Student: The target is ADP-ribosyl-(dinitrogen reductase) hydrolase from Pseudomonadota.

Target sequence: MSGENDDPFLISARVRQKLADKHNVVPAEVEQCFLNFNGSQFLEDEREEHRTDPSTKWFISETDSGRLLKICFMFYEDRQKFAIKSAFEPNKAEIEMFFKAK

Starting nanobody, numbered sequentially along the chain: QVQLVESGGGLVQAEGSLRLSCLVSGDDIEGVLLGWYRQAPGKQREFVARIFDEENIKYADSVRGRFTISKDNSKKTLYLQMGSLQPEDTAVYYCRLHDDGEYWGQGTQVTVSS

The predicted pose of the binder on its target:
Amino acid sequence: MSGENDDPFLISARVRQKLADKHNVVPAEVEQCFLNFNGSQFLEDEREEHRTDPSTKWFISETDSGRLLKICFMFYEDRQKFAIKSAFEPNKAEIEMFFKAK
Amino acid sequence: QVQLVESGGGLVQAEGSLRLSCLVSGDDIEGVLLGWYRQAPGKQREFVARIFDEENIKYADSVRGRFTISKDNSKKTLYLQMGSLQPEDTAVYYCRLHDDGEYWGQGTQVTVSS
Repeated sequence: MSGENDDPFLISARVRQKLADKHNVVPAEVEQCFLNFNGSQFLEDEREEHRTDPSTKWFISETDSGRLLKICFMFYEDRQKFAIKSAFEPNKAEIEMFFKAK
Repeated sequence: QVQLVESGGGLVQAEGSLRLSCLVSGDDIEGVLLGWYRQAPGKQREFVARIFDEENIKYADSVRGRFTISKDNSKKTLYLQMGSLQPEDTAVYYCRLHDDGEYWGQGTQVTVSS
């Protein structure tokens, strides 16, 4: 039950480079945020809500060390994969938006 | 400028209790994500609990059921009520405010003797 096809995450080389260069985020931190997520909701990206297929979703969670990250992704149902679009430390407005969205 | 000052640490026997406080100055804390972290000697800092409001609270598994995080917006104070303390809870406890920058308190020492 192990191997590349069991990996639920798709993180392209371009995205990996962007995360490293712009945000100092490594793939392991993204995976930790998914595993540590204790909420029941992913939010829609309002700017892209009806323009992408599948829609872009996002959430805020913590790495194992407690680093707070905003994760943006698309979920491909046919492959059961989370395609990572971005990950970075959220600002105050994004934190408020996530937690006030109920 | 936002400043965070922890208090309430000390020496306590196992199974005892302590209440930590973190006074926030320089800004309101309503609608602000606040948290407690701790660092034991020779270990990396680890998450303990965080609170945005009464409906948005998270605890580390190691403290769930024993610790209670809360905040008083009018007093601009974050609290951590620690119960059933064990020696492995010994650490310096830090208050954190999540904003565009990193805001940490100086830390308060909690020592739990067996």

Tutor: Every structure and outcome here is computed, not measured, with effects judged by comparing predicted interfaces.

Student: Could His98→Tyr + Glu102→Gln cost the binder some of its grip?

Tutor: No, the predicted grip tightens, and this mutant becomes the current lead. In CDR3, Tyr98 rests against target Leu68 as histidine did, while Gln102 removes a negative charge near target Glu89. Less repulsion may help, though neither swap is isolated. The hydrogen bond to target Lys92's backbone also passes from binder Asp100 to Asp99.

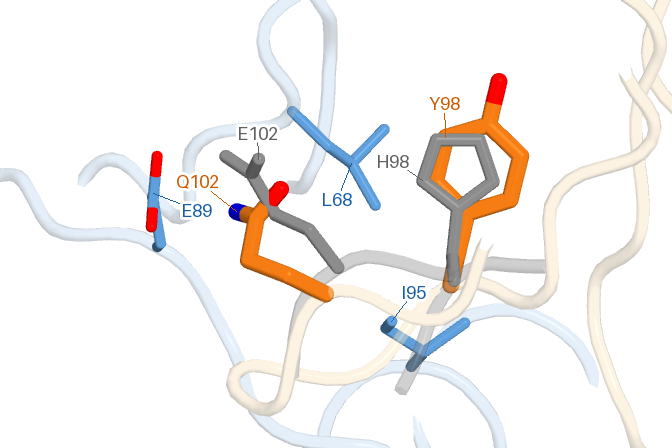
His98→Tyr + Glu102→Gln near target Leu68, Glu89 and Ile95, with old side chains gray, new ones orange and target residues blue. Dashes in these pictures mark polar contacts in a single prediction; the text counts only contacts that most of the models share.

Student: Is binding impaired by Gln102→Tyr?

Tutor: Yes, predicted binding is impaired. Glutamine only grazes target Glu89, and tyrosine leaves the binder's placement uncertain. Perhaps the ring is too bulky there.

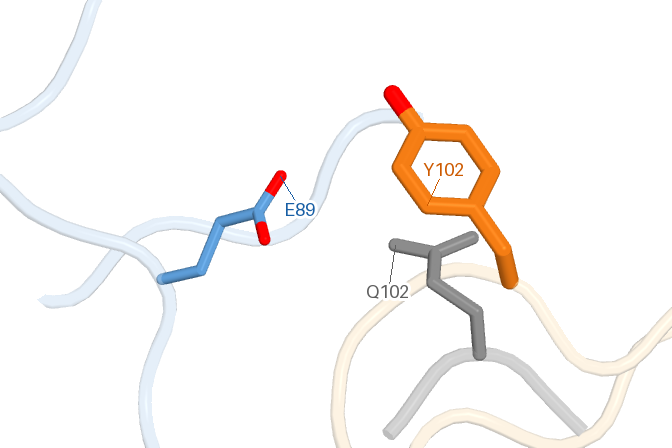
Gln102→Tyr beside target Glu89.

Student: Does Phe52→Val improve affinity?

Tutor: No, predicted affinity drops sharply, with no reliable docking. This CDR2 ring lies against Glu96, Phe99 and Lys100 on a target helix, a span valine is probably too small to cover.

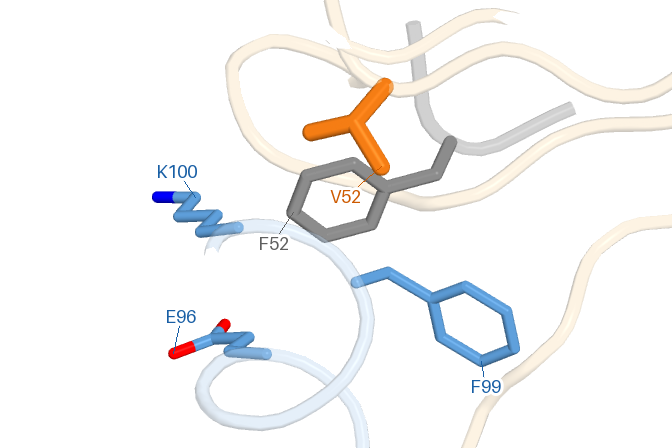
Phe52→Val with target Glu96, Phe99 and Lys100.

Student: Could Leu33→Ile + Phe52→Trp + Glu55→Gln loosen the grip?

Tutor: Yes, the modelled grip loosens greatly, and the arrangement becomes doubtful. In the lead, CDR1's Leu33 nestles against target Leu68, Ile95 and Phe99, while Glu55 skims target Lys102. Different branching or a larger ring could spoil the hydrophobic fit, but the swaps can't be separated.

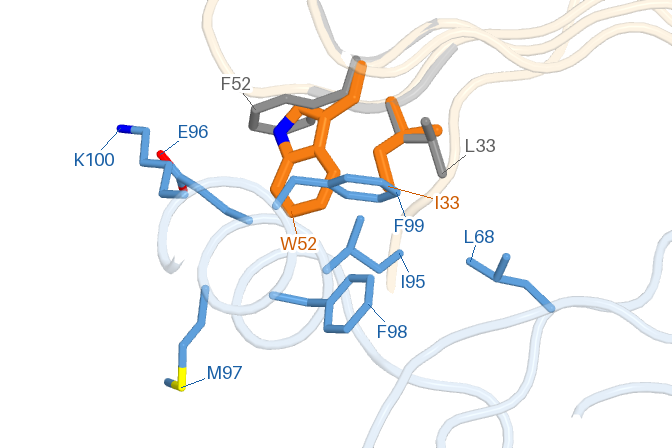
Leu33→Ile + Phe52→Trp overlaid on the lead's pose, near target Leu68, Ile95, Glu96, Phe99 and Lys100.

Student: Does binding suffer with Phe52→Tyr?

Tutor: Yes, it is predicted to weaken. Tyrosine keeps target Phe99 and Lys100 but loses Glu96, and binder Asp99 loses its bond to target Lys92. Even an added hydroxyl seems to disturb the fit.

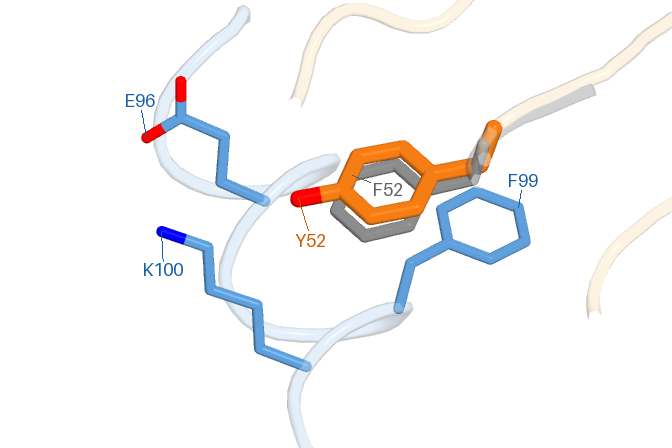
Phe52→Tyr with target Glu96, Phe99 and Lys100.

Student: Would Asn56→Phe raise affinity?

Tutor: No, computed affinity falls steeply, and no dependable complex emerges. Asn56 in CDR2 touches target Phe99. A second ring might seem a natural partner, but there may be no room.

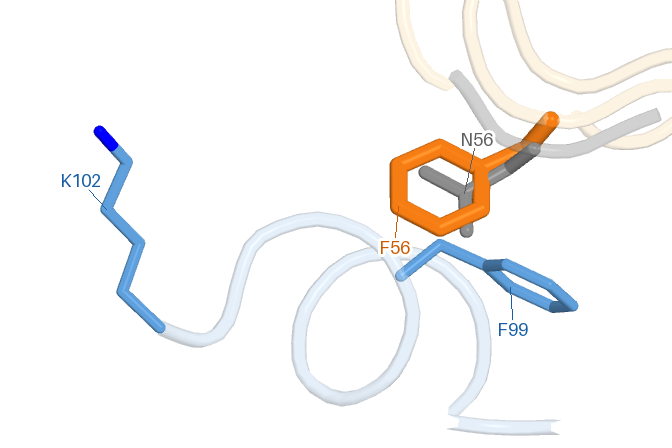
Asn56→Phe near target Phe99 and Lys102.

Student: Might Gly31→Leu + Phe52→Glu cost some grip?

Tutor: Yes, a great deal in the prediction, which cannot place the binder reliably. CDR1's Gly31 lies just within reach of target Glu96. Leucine may crowd that spot, while Glu52 trades the ring for a charge that could repel the same glutamate.

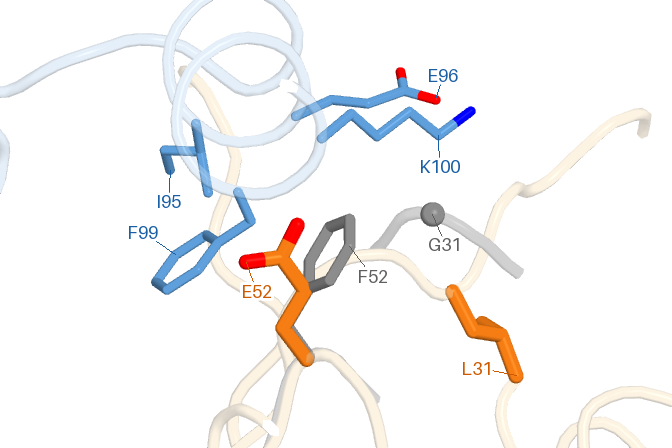
Gly31→Leu + Phe52→Glu overlaid on the lead's pose, near target Ile95, Glu96, Phe99 and Lys100.

Student: Is binding impaired by Leu33→Phe + Asn56→Leu + Asp100→Asn?

Tutor: Yes, severely, by prediction, and the docking is uncertain. Leu33 and Asn56 both touch target Phe99 in the lead, and Asp100 touches target Asn91. Extra bulk around that phenylalanine is a possible cause.

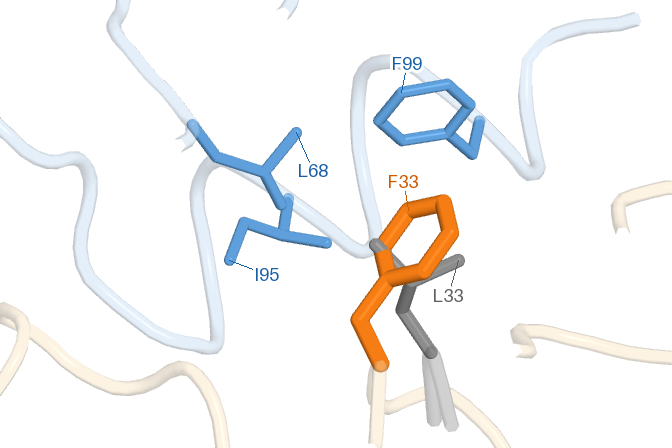
Leu33→Phe with target Leu68, Ile95 and Phe99.

Student: Does Asp100→Asn alone improve affinity?

Tutor: Yes, predicted affinity improves, making this the current lead. Asn100 keeps the contact with target Asn91 and adds a backbone-to-backbone hydrogen bond with target Pro90. Losing the charge may let CDR3 settle closer. It also points to the other two swaps as the previous mutant's trouble.

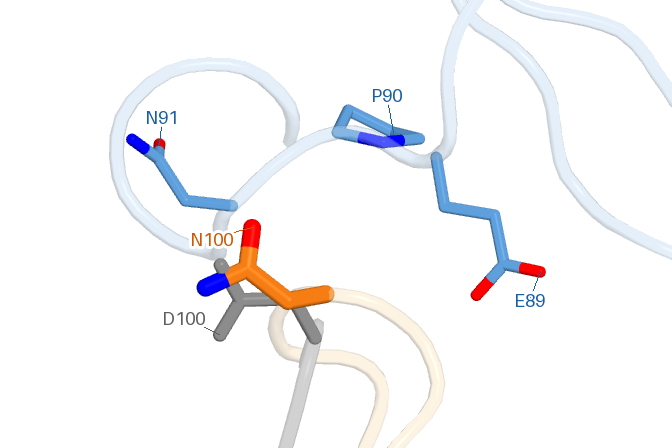
Asp100→Asn with target Glu89, Pro90 and Asn91.

Student: Could Val32→Ser + Asp99→Asn weaken the hold?

Tutor: Yes, the modelled hold weakens. In CDR1, serine gains a hydrogen bond to target Lys92 where valine had no lasting contact. Asn99 still touches that lysine but loses aspartate's bond to its backbone, apparently a poor exchange here.

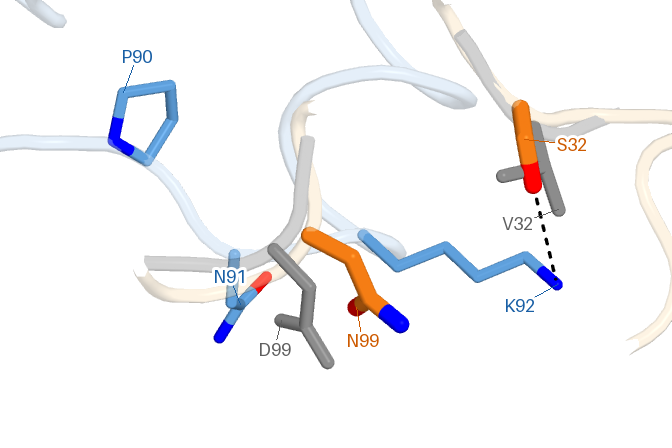
Val32→Ser + Asp99→Asn near target Pro90, Asn91 and Lys92.

Student: Does Arg50→Thr + Asp99→Asn harm binding?

Tutor: Yes, predicted binding is far weaker, with no trustworthy placement. The swaps remove the CDR2 arginine that forms a salt bridge with target Glu62 and the aspartate that bonds to target Lys92. Losing both may be too much in this setting.

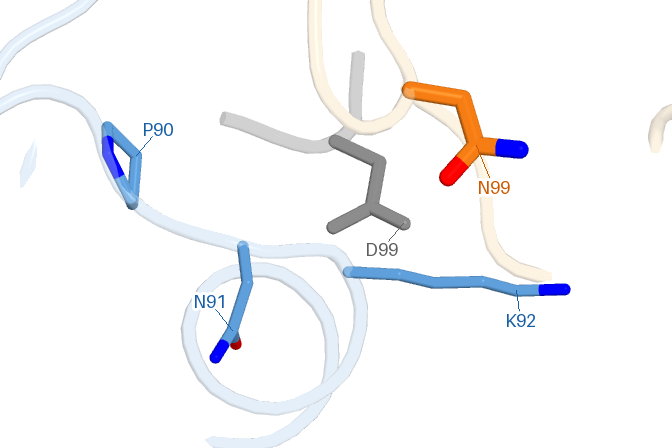
Asp99→Asn near target Pro90, Asn91 and Lys92.

Student: Is affinity higher with Arg50→His + Tyr98→Asp?

Tutor: No, it is predicted to be much lower, and the complex is poorly defined. Histidine is unlikely to keep the bridge to target Glu62, and aspartate puts a charge beside hydrophobic target Leu68. Either could contribute.

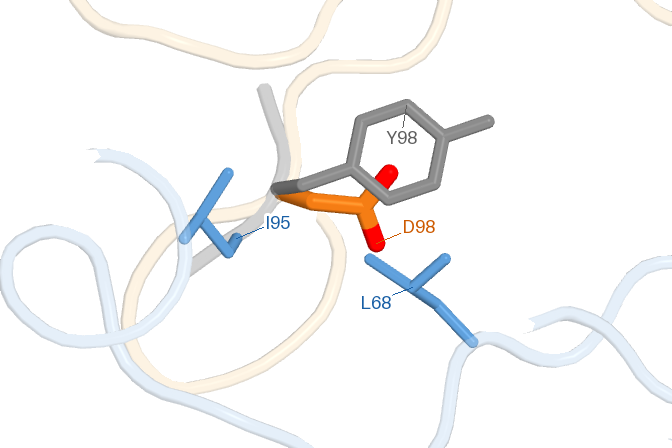
Tyr98→Asp near target Leu68 and Ile95.

Student: Could Leu33→Tyr + Phe52→Asn cost the binder its grip?

Tutor: Yes, the predicted grip loosens markedly, and the binder shifts. Tyr33 gives up target Leu68 and Ile95, lying against Glu96 and Phe99, while Asn52 makes no lasting contact. The salt bridges from binder Asp27 to target Lys92 and binder Arg50 to target Glu62 vanish. New framework contacts evidently don't compensate.

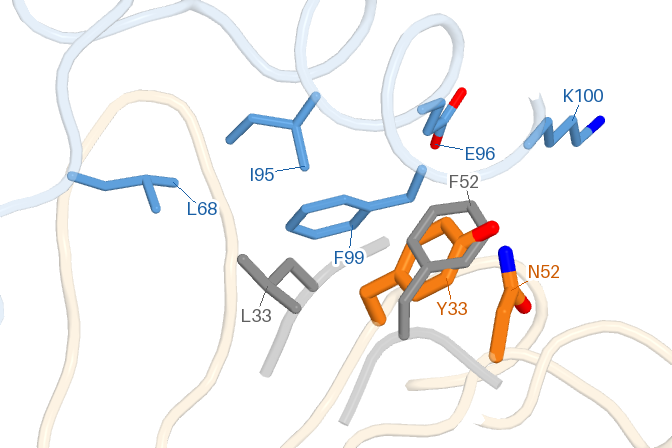
Leu33→Tyr + Phe52→Asn with target Leu68, Ile95, Glu96, Phe99 and Lys100.

Student: Is binding impaired by Val32→Ser + Arg50→Thr + Asp99→Asn?

Tutor: Not at all; predicted binding is greatly enhanced, and this becomes the current lead. The binder repositions. Ser32 and Asn99 sit by target Lys92, and Thr50 only brushes target Glu62, giving up the salt bridge. Binder Glu30 gains a backbone hydrogen bond to target Lys92, framework Tyr37 trades its bond to target Gly66 for packing, and Phe52 takes over target Ile95 from Leu33.

Both pairs tried from this trio fare worse, so the benefit seems to depend on the combination and its new pose. The contacts alone don't explain its size.

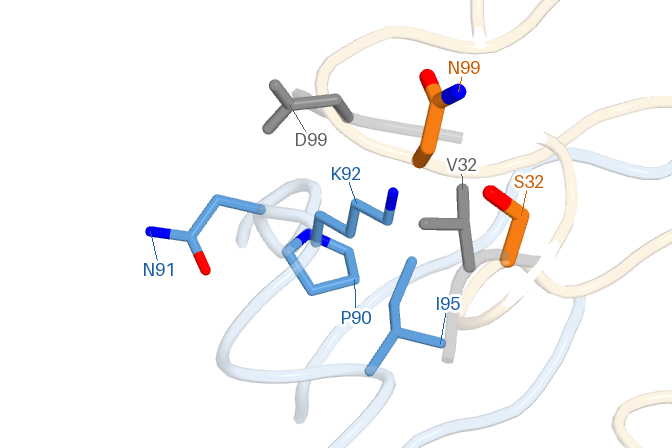
Val32→Ser + Asp99→Asn near target Pro90, Asn91, Lys92 and Ile95.

Student: Does Gly31→Tyr + Tyr98→Asn + Gln102→Met improve affinity?

Tutor: No, computed affinity plunges, and the docking is unreliable. Tyr98 and Gln102 now hydrogen-bond to the backbones of target Gly66 and Leu68, respectively. Asparagine is shorter than tyrosine, methionine lacks glutamine's amide, and a ring replacing Gly31 may crowd the target helix.

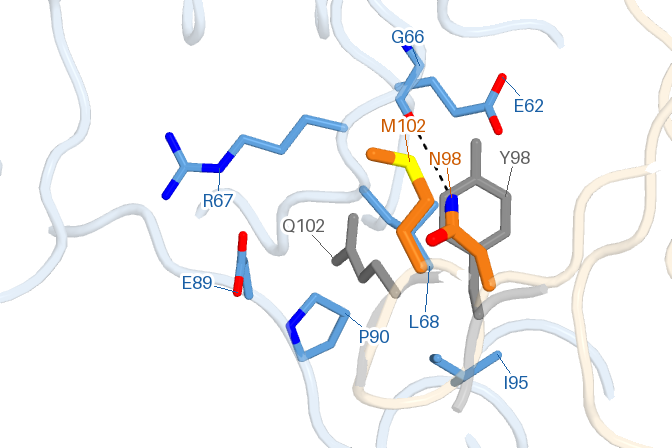
Tyr98→Asn + Gln102→Met near target Gly66, Leu68 and Glu89.

Student: Could Arg96→His + Asn100→Tyr loosen the grip?

Tutor: Yes, considerably in the prediction, leaving the placement in doubt. These CDR3 residues bond to the target backbone, Arg96 at Gly66 and Asn100 at Lys92. Histidine may fall short, and tyrosine may not fit.

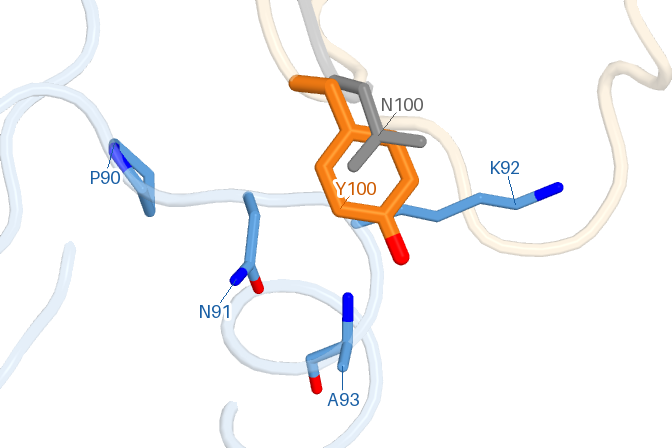
Asn100→Tyr overlaid on the lead's pose, near target Pro90, Asn91 and Lys92.

Student: Does binding suffer with Glu30→Ala + Thr50→Ile?

Tutor: Yes, predicted binding is far weaker, with no convincing complex. Glu30 bonds to target Lys92 through its own backbone, which alanine retains, and Thr50 scarcely meets target Glu62, so these contacts offer little explanation.

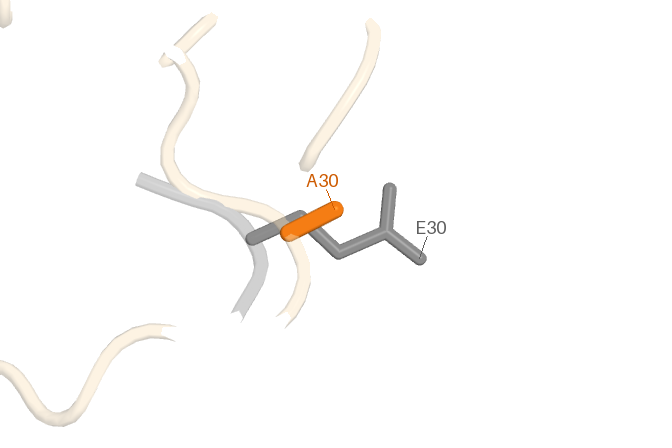
Glu30→Ala, with no target residue close enough to be drawn.

Student: Which design comes out best overall?

Tutor: The one carrying Val32→Ser + Arg50→Thr + His98→Tyr + Asp99→Asn + Asp100→Asn + Glu102→Gln. It is predicted to bind far better than the start, with a confidently modelled interface.

Its sequence: QVQLVESGGGLVQAEGSLRLSCLVSGDDIEGSLLGWYRQAPGKQREFVATIFDEENIKYADSVRGRFTISKDNSKKTLYLQMGSLQPEDTAVYYCRLYNNGQYWGQGTQVTVSS

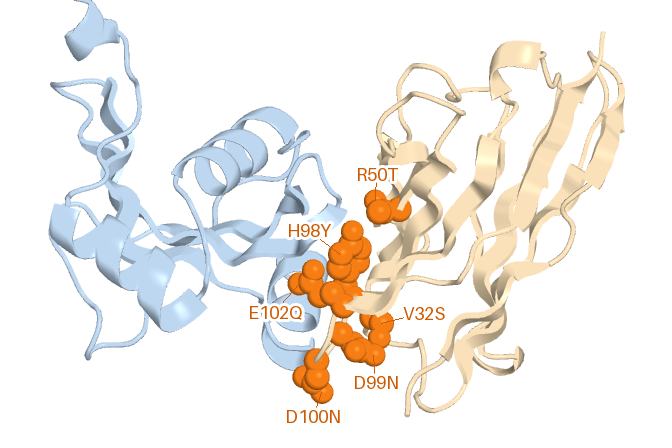
The final complex, with target pale blue, binder pale orange and side chains that differ from the start as orange spheres.

Student: What does this target want from a binder?

Tutor: The predictions favor closely fitted hydrophobic side chains over target Leu68, Ile95 and Phe99: binder Leu33 and especially Phe52, where even tyrosine fares worse. Beside them, compact, polar Asn56 bonds to target Phe99's backbone.

In CDR3 they favor neutral amides at 99, 100 and 102 over the starting acids, along target Glu89 to Lys92, though Asn99 helps only together with Ser32 and Thr50. Arg96, Tyr98, Asn100 and Gln102 supply hydrogen bonds to the target backbone. Salt bridges remain from binder Glu55 to target Lys102 and binder Lys58 to target Glu62.

The predictions discourage replacing Phe52 or putting rings at binder positions 56 and 102. Less certainly, since those swaps come in groups, they disfavor bulk at 31, 33 and 100, and small polar residues at 98.